Biochemist: The target is the ribosome assembly RNA-binding protein YhbY from Chromatiales.

Target sequence: MNLTARQRQYLRAEAHHLKPVVLLGQHGLTEAVLAEIEQALETHELIKVRVPGVERDEKREIIEAITAQTLSTLVQTVGHVAVLFRPRASYSDFNLPRPGNSPRQ

Starting nanobody, numbered sequentially along the chain: QVQLVESGGGLVQPGGSLRLSCVASGFTLSGFAVNWFRQAPGKEREFVAGVGASGDQIYYADSVKGRFTVSRDDAKNTVYLQMNSLKPEDTGVYYCKRWSTSLQKLLWGQGTQVTVSS

Modelled complex:
């Protein structure tokens, strides 16, 4: 899913006060962690995942693996936290701004 | 040792069709999403299509929607990319990609060449 700049801004605002619901541990991105992320995306659609404090390239690869494996979209990365979005196929609780509309509404 | 192997590429005229396969060995594809990427000479790899763990989540790049179909056959440990109505701009090396939990790395296949030319 490709997000416009306005849609990203809307989702960043919606995510601002959320706490990470999934934290990667010493074993990295395991099947169990992927299943946990999958469940969180289905439940909440917009989530924060904390990625271990590793070098920038490894962090990027882990985040890319998460989005690729869950078919989610990276909204932003703030330090060690990745903000992920995946709307439910049936319905979404988020009303993304249409192209050309301000997300402030 | 775990690996992904793409096959099914070749030379085809515009408007033709090809079916690519991505076969996993050393691990199972069941329960994991698999993504197809392509790379034209002098360009970066670009996303083409992805199929989720269950086969119900499918996403296509806009440039291939309506022409390409991704599918999986977990019993054969294989993901397919059916490419119809091929255009010269579809030319490139096609790769499949999946996360390896044991290696903690993204795995890429070696690629299969697709050339669309008169």
């Amino acid at each position: 899913m490709n997000l416009t700049a306005r849609q990203r801004q809307y989702l960043r605002a919606e995510a601002h006060h959320l706490k990470p619901v999934v934290l990667l541990g010493q074993h990295g991105l395991t099947e169990a962690v992927l299943a946990e992320i999958e469940q969180a995306l289905e439940t909440h659609e917009l989530i924060k995942v904390r990625v271990p404090g590793v070098e920038r390239d490894e962090k990027r690869e882990i985040i890319e693996a998460i989005t690729a494996q869950t078919l989610s979209t990276l909204v932003q990365t703030v330090g060690h936290v990745a903000v992920l979005f995946r709307p439910r196929a049936s319905y979404s609780d988020f009303n993304l701004p249409r192209p050309g509309n301000s997300p402030r509404q | 040792q775990v690996q992904l192997v793409e096959s099914g590429g070749g030379l085809v005229q515009p408007g033709g069709s090809l079916r690519l396969s991505c076969v996993a060995s050393g691990f199972t594809l069941s329960g994991f999403a698999v993504n197809w990427f392509r790379q034209a000479p002098g360009k970066e790899r670009e996303f083409v299509a992805g199929v989720g763990a269950s086969g119900d989540q499918i996403y296509y790049a806009d440039s291939v929607k309506g022409r390409f179909t991704v599918s999986r056959d977990d019993a054969k440990n294989t993901v397919y990319l059916q490419m119809n109505s091929l255009k010269p701009e579809d030319t490139g090396v096609y790769y499949c990609k999946r996360w390896s939990t044991s290696l903690q790395k993204l795995l890429w296949g070696q690629g299969t060449q697709v050339t669309v030319s008169s």

Structural biologist: All structures here are computed, and every verdict on binding is a prediction drawn from a modelled interface, not a measurement.

Biochemist: Would K97F with T101W, both in the nanobody's CDR3, be a gain or a loss for binding?

Structural biologist: A predicted loss, so the starting design remains the running best. Lys97 forms a salt bridge with target Glu64, and Thr101 rests against target Thr30. The variant cannot be placed reliably, so either the lost charge or the added bulk could be responsible.

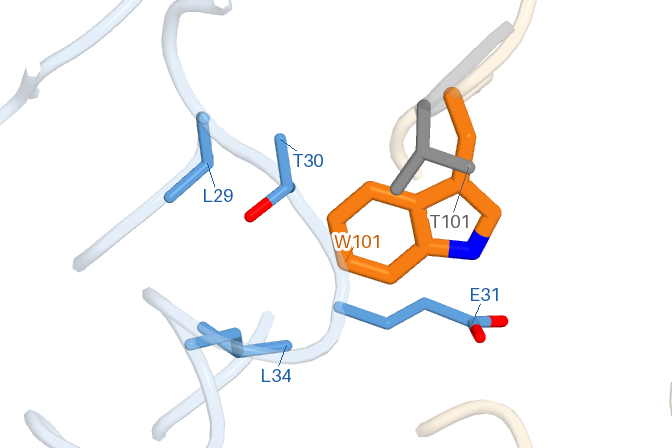
T101W near target Leu29, Thr30, Glu31 and Leu34, with the old side chain gray, the new one orange and target residues blue. Each close-up shows one of several predicted models, with close polar atoms joined by dashes; the discussion ignores those that don't recur across predictions.

Biochemist: Is the variant with F32I and K97E a tighter or a looser binder than the running best?

Structural biologist: Far looser, by prediction. Phe32 in CDR1 lies against target Glu31, Leu34 and Gln69. Isoleucine removes its ring, while Glu97 could repel target Glu64. With no dependable model of the complex, both explanations are inferences.

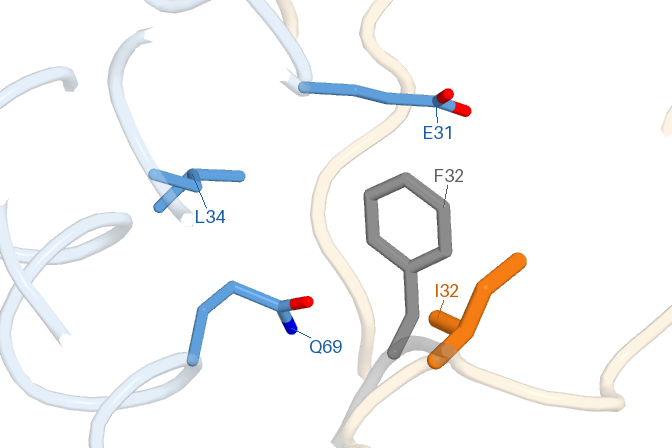
F32I near target Glu31, Leu34 and Gln69.

Biochemist: What is the expected outcome of F32V alone?

Structural biologist: Likely severely impaired, again without a reliable binding arrangement. Changing Phe32 is therefore enough for a large predicted loss, perhaps because valine is too short to cover the surface around target Leu34.

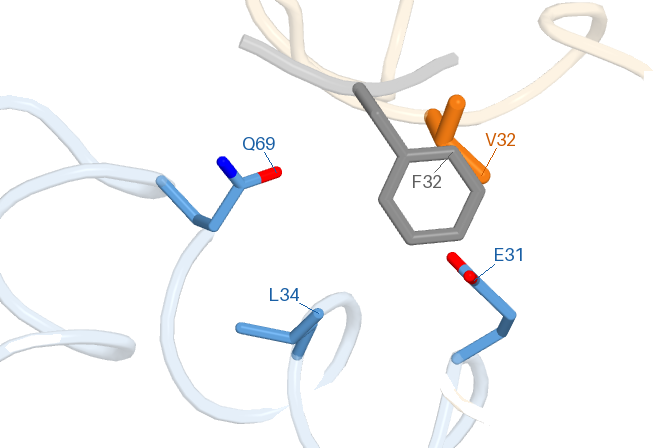
F32V near target Glu31, Leu34 and Gln69.

Biochemist: Does Q57R, in CDR2, retain, exceed or fall short of the running best's binding?

Structural biologist: It is predicted to exceed it, and becomes the running best. Gln57 only grazes target Glu38, Leu71 and Arg86. Arginine reaches target Glu42 for a salt bridge and lies against Arg86, and the new pairing apparently outweighs that nearby like charge. Nanobody Asn35 also gains contact with target Ala68.

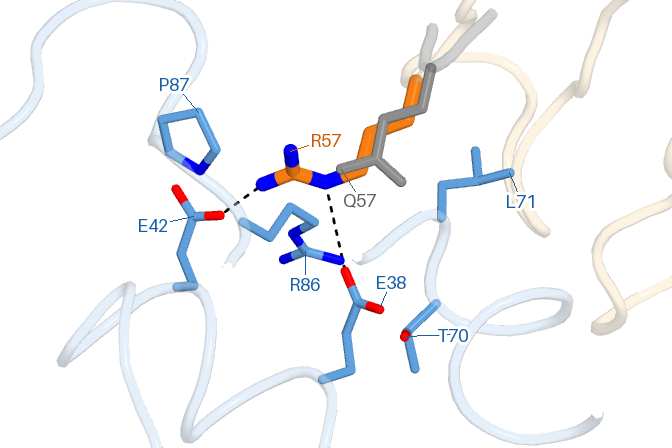
Q57R near target Glu38, Glu42, Leu71 and Arg86.

Biochemist: Will the target be bound less tightly after S100D and L106F in CDR3?

Structural biologist: No, more tightly in the prediction, and both carry forward. Neither serine nor aspartate at 100 holds a lasting contact. Leu106 sits against target Glu61, Glu64 and Ala65, and phenylalanine extends that to Ala68, although its backbone hydrogen bond to Glu61 and Asn35's side contact with Ala68 drop out here. Broader coverage of this helix may help, but the substitutions cannot be separated.

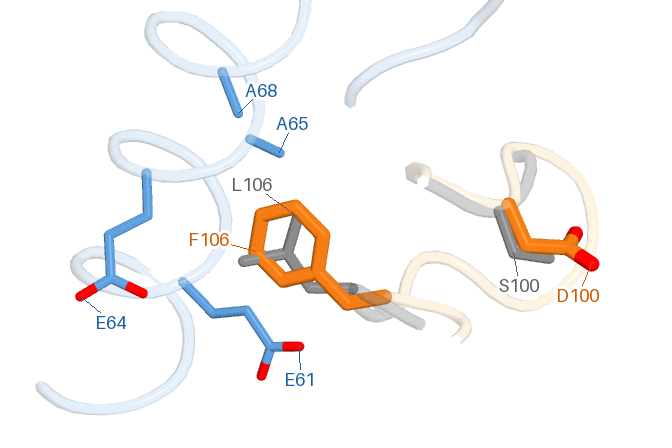
L106F and S100D, with target Glu61, Glu64, Ala65 and Ala68.

Biochemist: With F32Y and Y59W, would you call the result a stronger or weaker binder?

Structural biologist: Weaker, as modelled, so neither is kept. Tyr32 keeps the contact with target Glu31 and adds a hydrogen bond to it. In CDR2, Tyr59 hydrogen-bonds to the backbone of target Met1 and Asn2, whereas tryptophan only leans on Met1. Losing those bonds may be the cost, though the pair leaves that open.

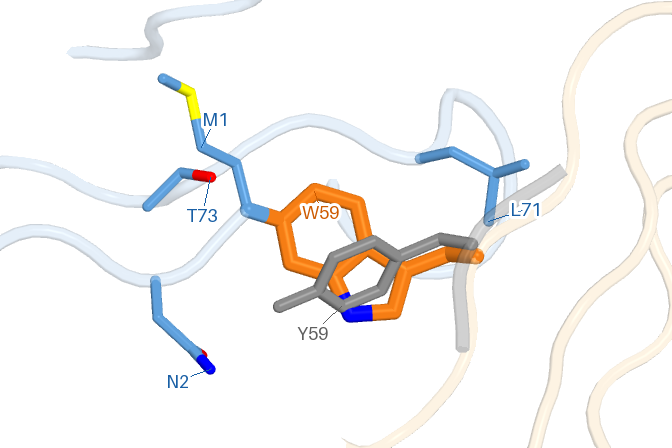
Y59W near target Met1, Asn2, Leu71 and Thr73.

Biochemist: Would Y59L with F106R be a gain or a loss?

Structural biologist: A computed loss. Leu59 gives up tyrosine's hydrogen bonds and merely brushes target Met1 and Leu71. Arg106 makes a salt bridge and a backbone hydrogen bond with target Glu61, but loses the ring's broad contact along that helix. The new charge pair apparently cannot cover the combined losses.

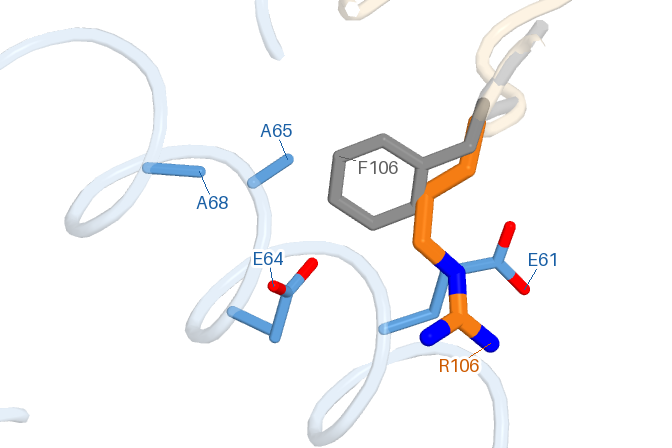
F106R near target Glu61, Glu64, Ala65 and Ala68.

Biochemist: Does V51T, in CDR2, make a tighter or a looser binder?

Structural biologist: A much looser one is predicted. Valine and threonine both make only glancing contact with target Leu71, so direct contacts explain little. Nanobody Asn35 does lose its hydrogen bond to the backbone of target Ala68, suggesting that a polar group at 51 disturbs the nanobody's own structure.

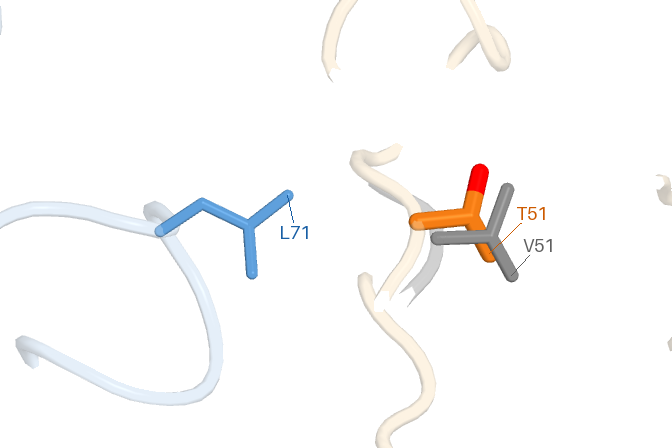
V51T near target Leu71.

Biochemist: What is expected of A33L, in CDR1, with Y59R?

Structural biologist: Binding is likely much impaired. Leu33 keeps alanine's backbone hydrogen bond and contact with target Gln69, and also reaches target Leu71. Arg59 leaves target Met1 and Asn2 to lie against Leu71 and hydrogen-bond to its backbone. Crowding around Leu71 is possible, but the contacts do not clearly explain so large a drop.

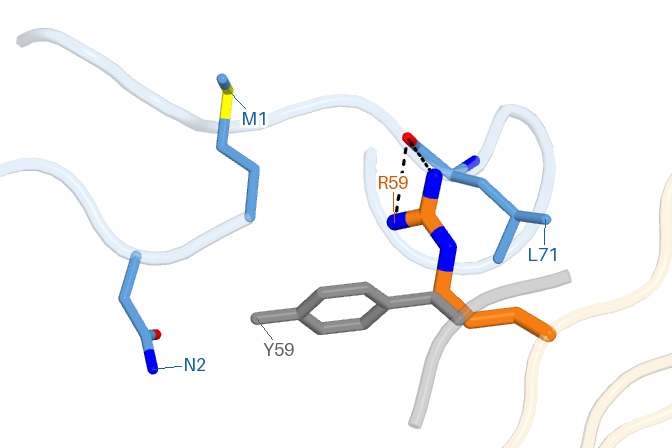
Y59R near target Met1, Asn2 and Leu71.

Biochemist: Does T101F retain, exceed or fall short of the running best's binding?

Structural biologist: It exceeds it in the prediction and becomes the running best. Thr101 touches target Thr30 and Glu31, while phenylalanine also reaches Leu29, Leu34 and Gln69. The ring probably buries nonpolar surface on the two leucines that threonine leaves uncovered. The earlier tryptophan here came with K97F, so it never ruled out an aromatic.

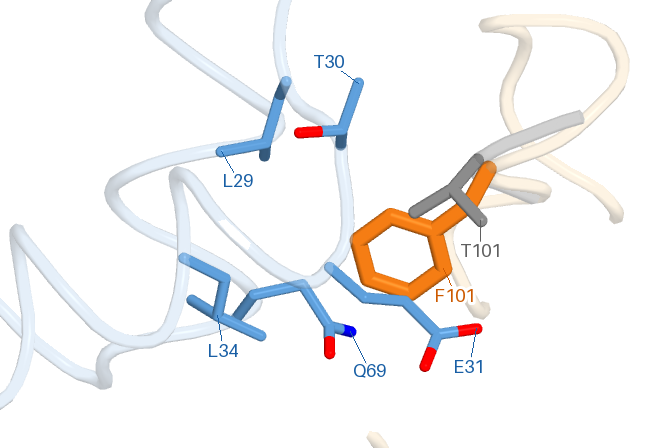
T101F near target Leu29, Thr30, Glu31, Leu34 and Gln69.

Biochemist: Will the target be bound less tightly after W99K and Q104W in CDR3?

Structural biologist: Yes, far less tightly by prediction. Trp99 lies across target Leu29, Glu61, Ala65 and Gln69, and Gln104 sits against target Gly28 and Leu29. Both hydrogen-bond to the Leu29 backbone. The variant has no trustworthy placement, and plausibly disrupts this anchor, though neither substitution can be singled out.

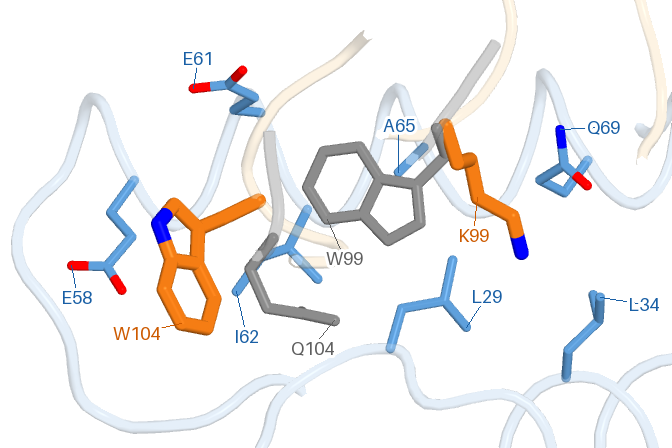
W99K and Q104W laid onto the earlier design's pose, near target Leu29, Glu61, Ala65 and Gln69.

Biochemist: Would G52S, in CDR2, give a stronger or weaker binder?

Structural biologist: A weaker one, as computed. Either residue only skims target Leu71, yet nanobody Phe32 loses contact with target Glu31, and Phe101 with target Gln69. Even a small side chain may shift the neighbouring loops where glycine leaves room.

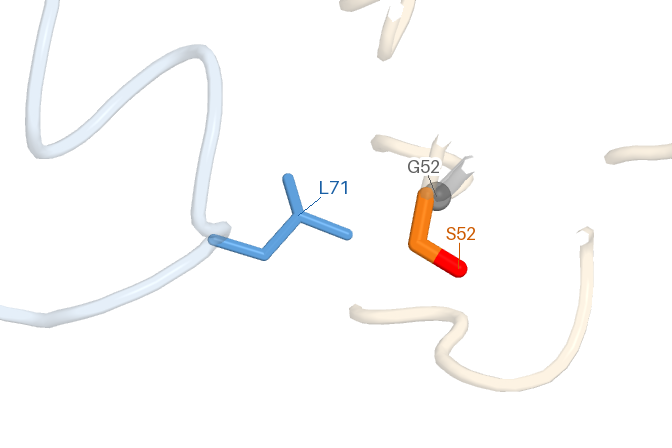
G52S near target Leu71.

Biochemist: Would F106Y be a gain or a loss?

Structural biologist: A large predicted loss. Tyrosine hydrogen-bonds to the backbone of target Glu64 and Ala65, but loses the Ala68 contact and the backbone bond to Glu61 that Phe106 makes in the running best. Nanobody Trp99 picks up target Ile62, while Phe101 leaves target Gln69. Accommodating the hydroxyl may displace CDR3, at a cost the new bonds do not repay.

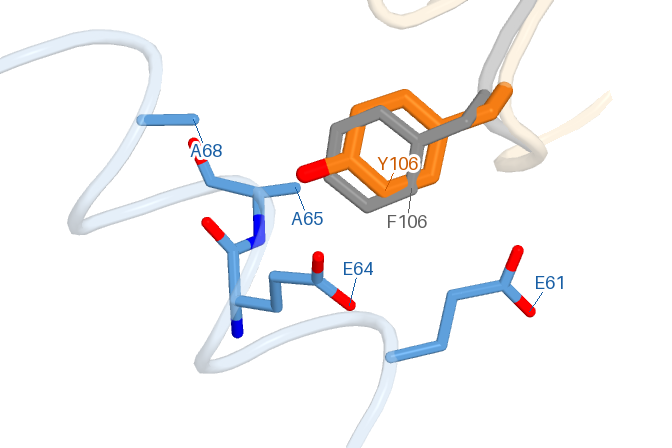
F106Y near target Glu61, Glu64, Ala65 and Ala68.

Biochemist: Is the W99Y variant tighter or looser than the running best?

Structural biologist: It is predicted to be far looser, with no reliable bound arrangement. This isolates Trp99, and being aromatic is apparently not enough. The larger indole probably spans target Leu29 to Ala65 while hydrogen-bonding to the Leu29 backbone, a geometry that tyrosine or lysine would struggle to copy.

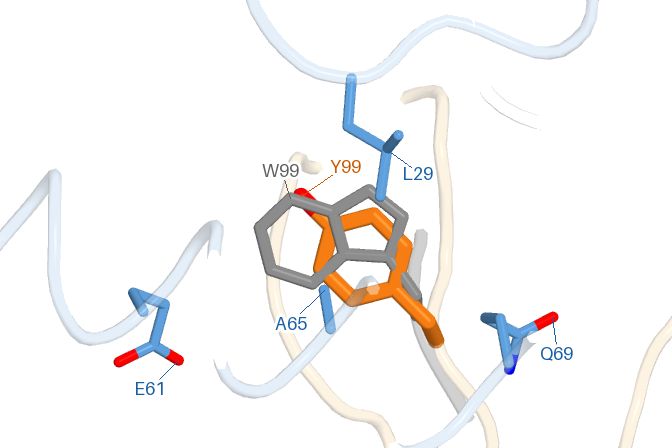
W99Y near target Leu29, Glu61, Ala65 and Gln69.

Biochemist: What is the expected outcome of F106I?

Structural biologist: Likely impaired. Isoleucine keeps the backbone hydrogen bond to target Glu61 and touches Glu61 and Glu64, but misses Ala65 and Ala68. Nanobody Lys97 regains its salt bridge with Glu64, and Trp99 trades Glu61 for target Ile62, while Tyr59 loses target Leu71 and Phe101 loses target Gln69. Position 106 seems to suit a nonpolar side chain that reaches both alanines.

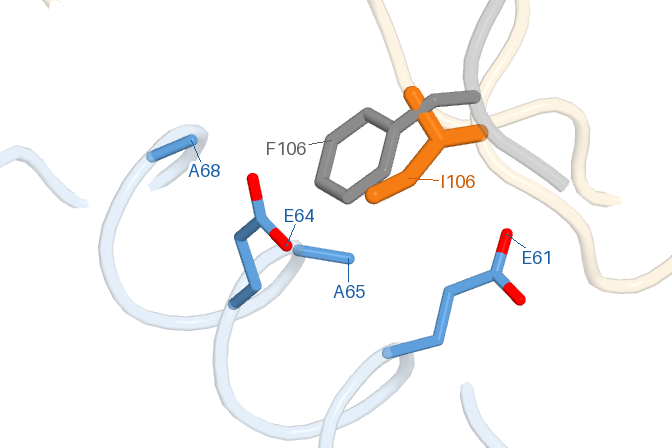
F106I near target Glu61, Glu64, Ala65 and Ala68.

Biochemist: Does S30G in CDR1 with L103R in CDR3 retain, exceed or fall short of the running best's binding?

Structural biologist: The pair is predicted to exceed it, and both carry forward. Neither position touches the target consistently, before or after, so contacts do not explain the gain. Altered loop shape or longer-range attraction to the target's glutamates is conceivable, but neither substitution can be credited alone.

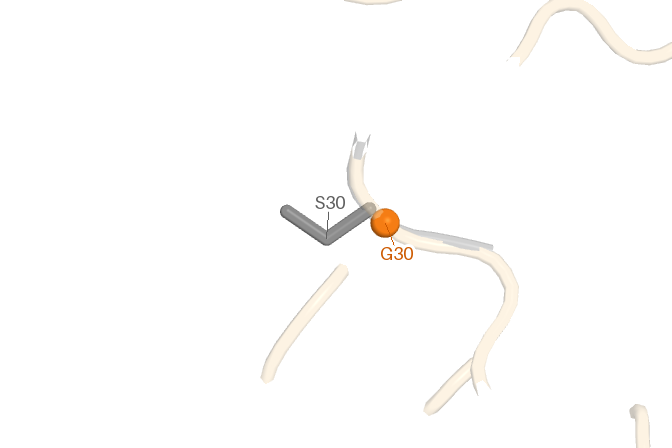
S30G, with no target residue close enough to be drawn.

Biochemist: Will the target be bound less tightly after F32Y alone?

Structural biologist: No, about equally tightly as modelled, so Phe32 stays. Tyrosine preserves the ring's contacts with target Glu31 and Leu34, and its added hydrogen bond to Glu31 brings no clear benefit. That points to Y59W in the earlier paired loss, although the background has since changed.

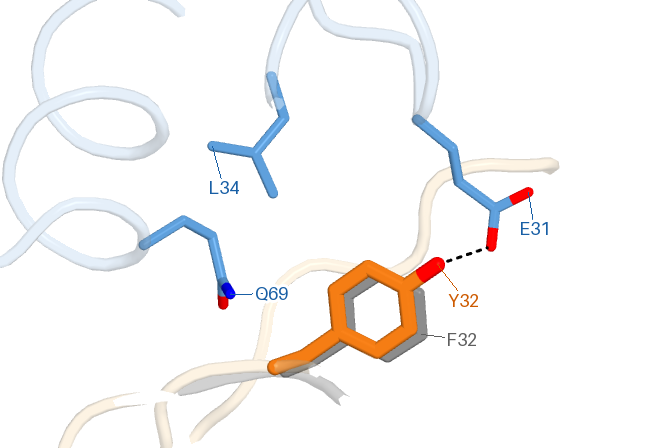
F32Y near target Glu31, Leu34 and Gln69.

Biochemist: Would F32Y with I58T, in CDR2, be stronger or weaker?

Structural biologist: Neither; predicted binding is comparable, and the running best stands. Tyr32 makes the same contacts as in the previous trial, and neither isoleucine nor threonine at 58 steadily engages the target. That position appears to tolerate a smaller, polar residue.

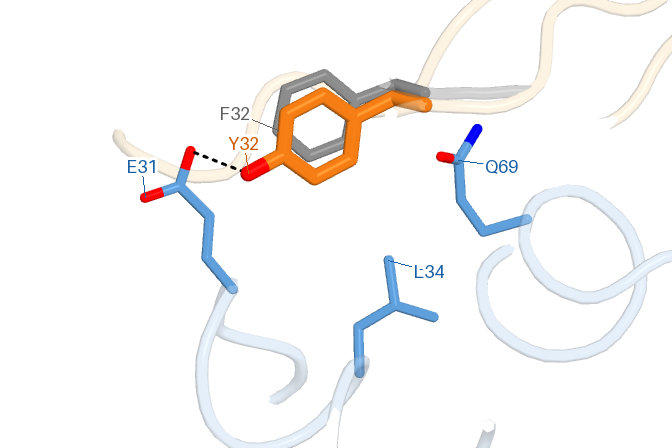
F32Y, from the variant also carrying I58T, near target Glu31, Leu34 and Gln69.

Biochemist: Would R57Q with F101T be a gain or a loss?

Structural biologist: A predicted loss, so neither is adopted. Both restore starting residues. Gln57 still touches target Arg86 but lacks the salt bridge to Glu42, and Thr101 keeps target Thr30 while losing Leu29, Glu31 and Leu34. This agrees with the separate gains predicted for Arg57 and Phe101.

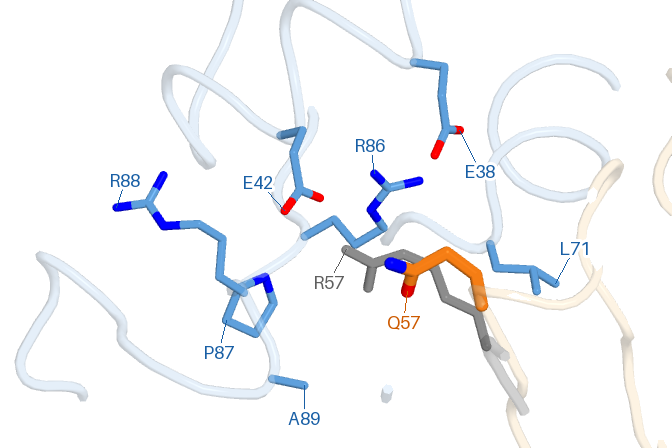
R57Q near target Glu38, Glu42, Leu71 and Arg86.

Biochemist: Which design comes out best overall?

Structural biologist: The one carrying S30G, Q57R, S100D, T101F, L103R and L106F. It is predicted to bind far better than the starting nanobody, and its interface is modelled with confidence.

Final sequence: QVQLVESGGGLVQPGGSLRLSCVASGFTLGGFAVNWFRQAPGKEREFVAGVGASGDRIYYADSVKGRFTVSRDDAKNTVYLQMNSLKPEDTGVYYCKRWDFSRQKFLWGQGTQVTVSS

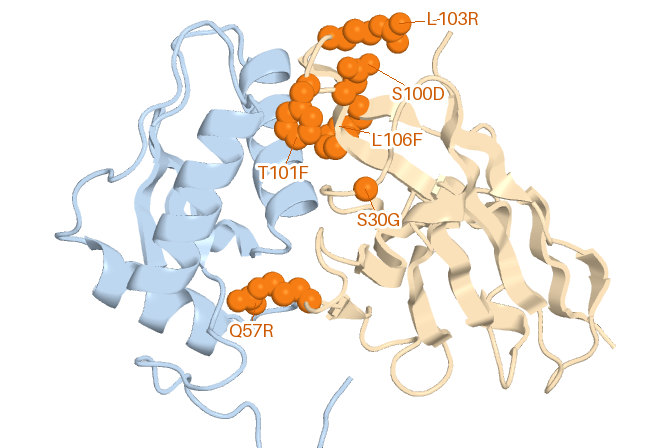
The whole final complex, with the target pale blue, the nanobody pale orange and side chains that differ from the start as orange spheres.

Biochemist: What does this target want from a binder?

Structural biologist: The predictions favor aromatic coverage of two neighbouring surfaces. Around target Leu29 to Leu34, that means phenylalanine at nanobody position 101 and phenylalanine or tyrosine at 32. Along the helix from target Glu61 to Gln69, it means phenylalanine at 106, with tryptophan at 99 bridging back to Leu29.

They also favor arginine at 57, paired with target Glu42. Hydrogen bonds run from nanobody Trp99 and Gln104 to the target's Leu29 backbone, from Asn35 to its Ala68 backbone, and from the backbones of Ala33 and Phe106 to its Gln69 and Glu61. Tyr59, finally resting on target Leu71, and Lys97, whose salt bridge comes and goes, are prudent to keep, though neither is changed alone.

The predictions argue against valine at 32, tyrosine at 99, and tyrosine or isoleucine at 106. They also disfavor replacing Val51 with threonine or Gly52 with serine, despite how little either touches the target. An extra hydrogen bond or salt bridge is not expected to pay when it comes at the expense of a well-seated ring.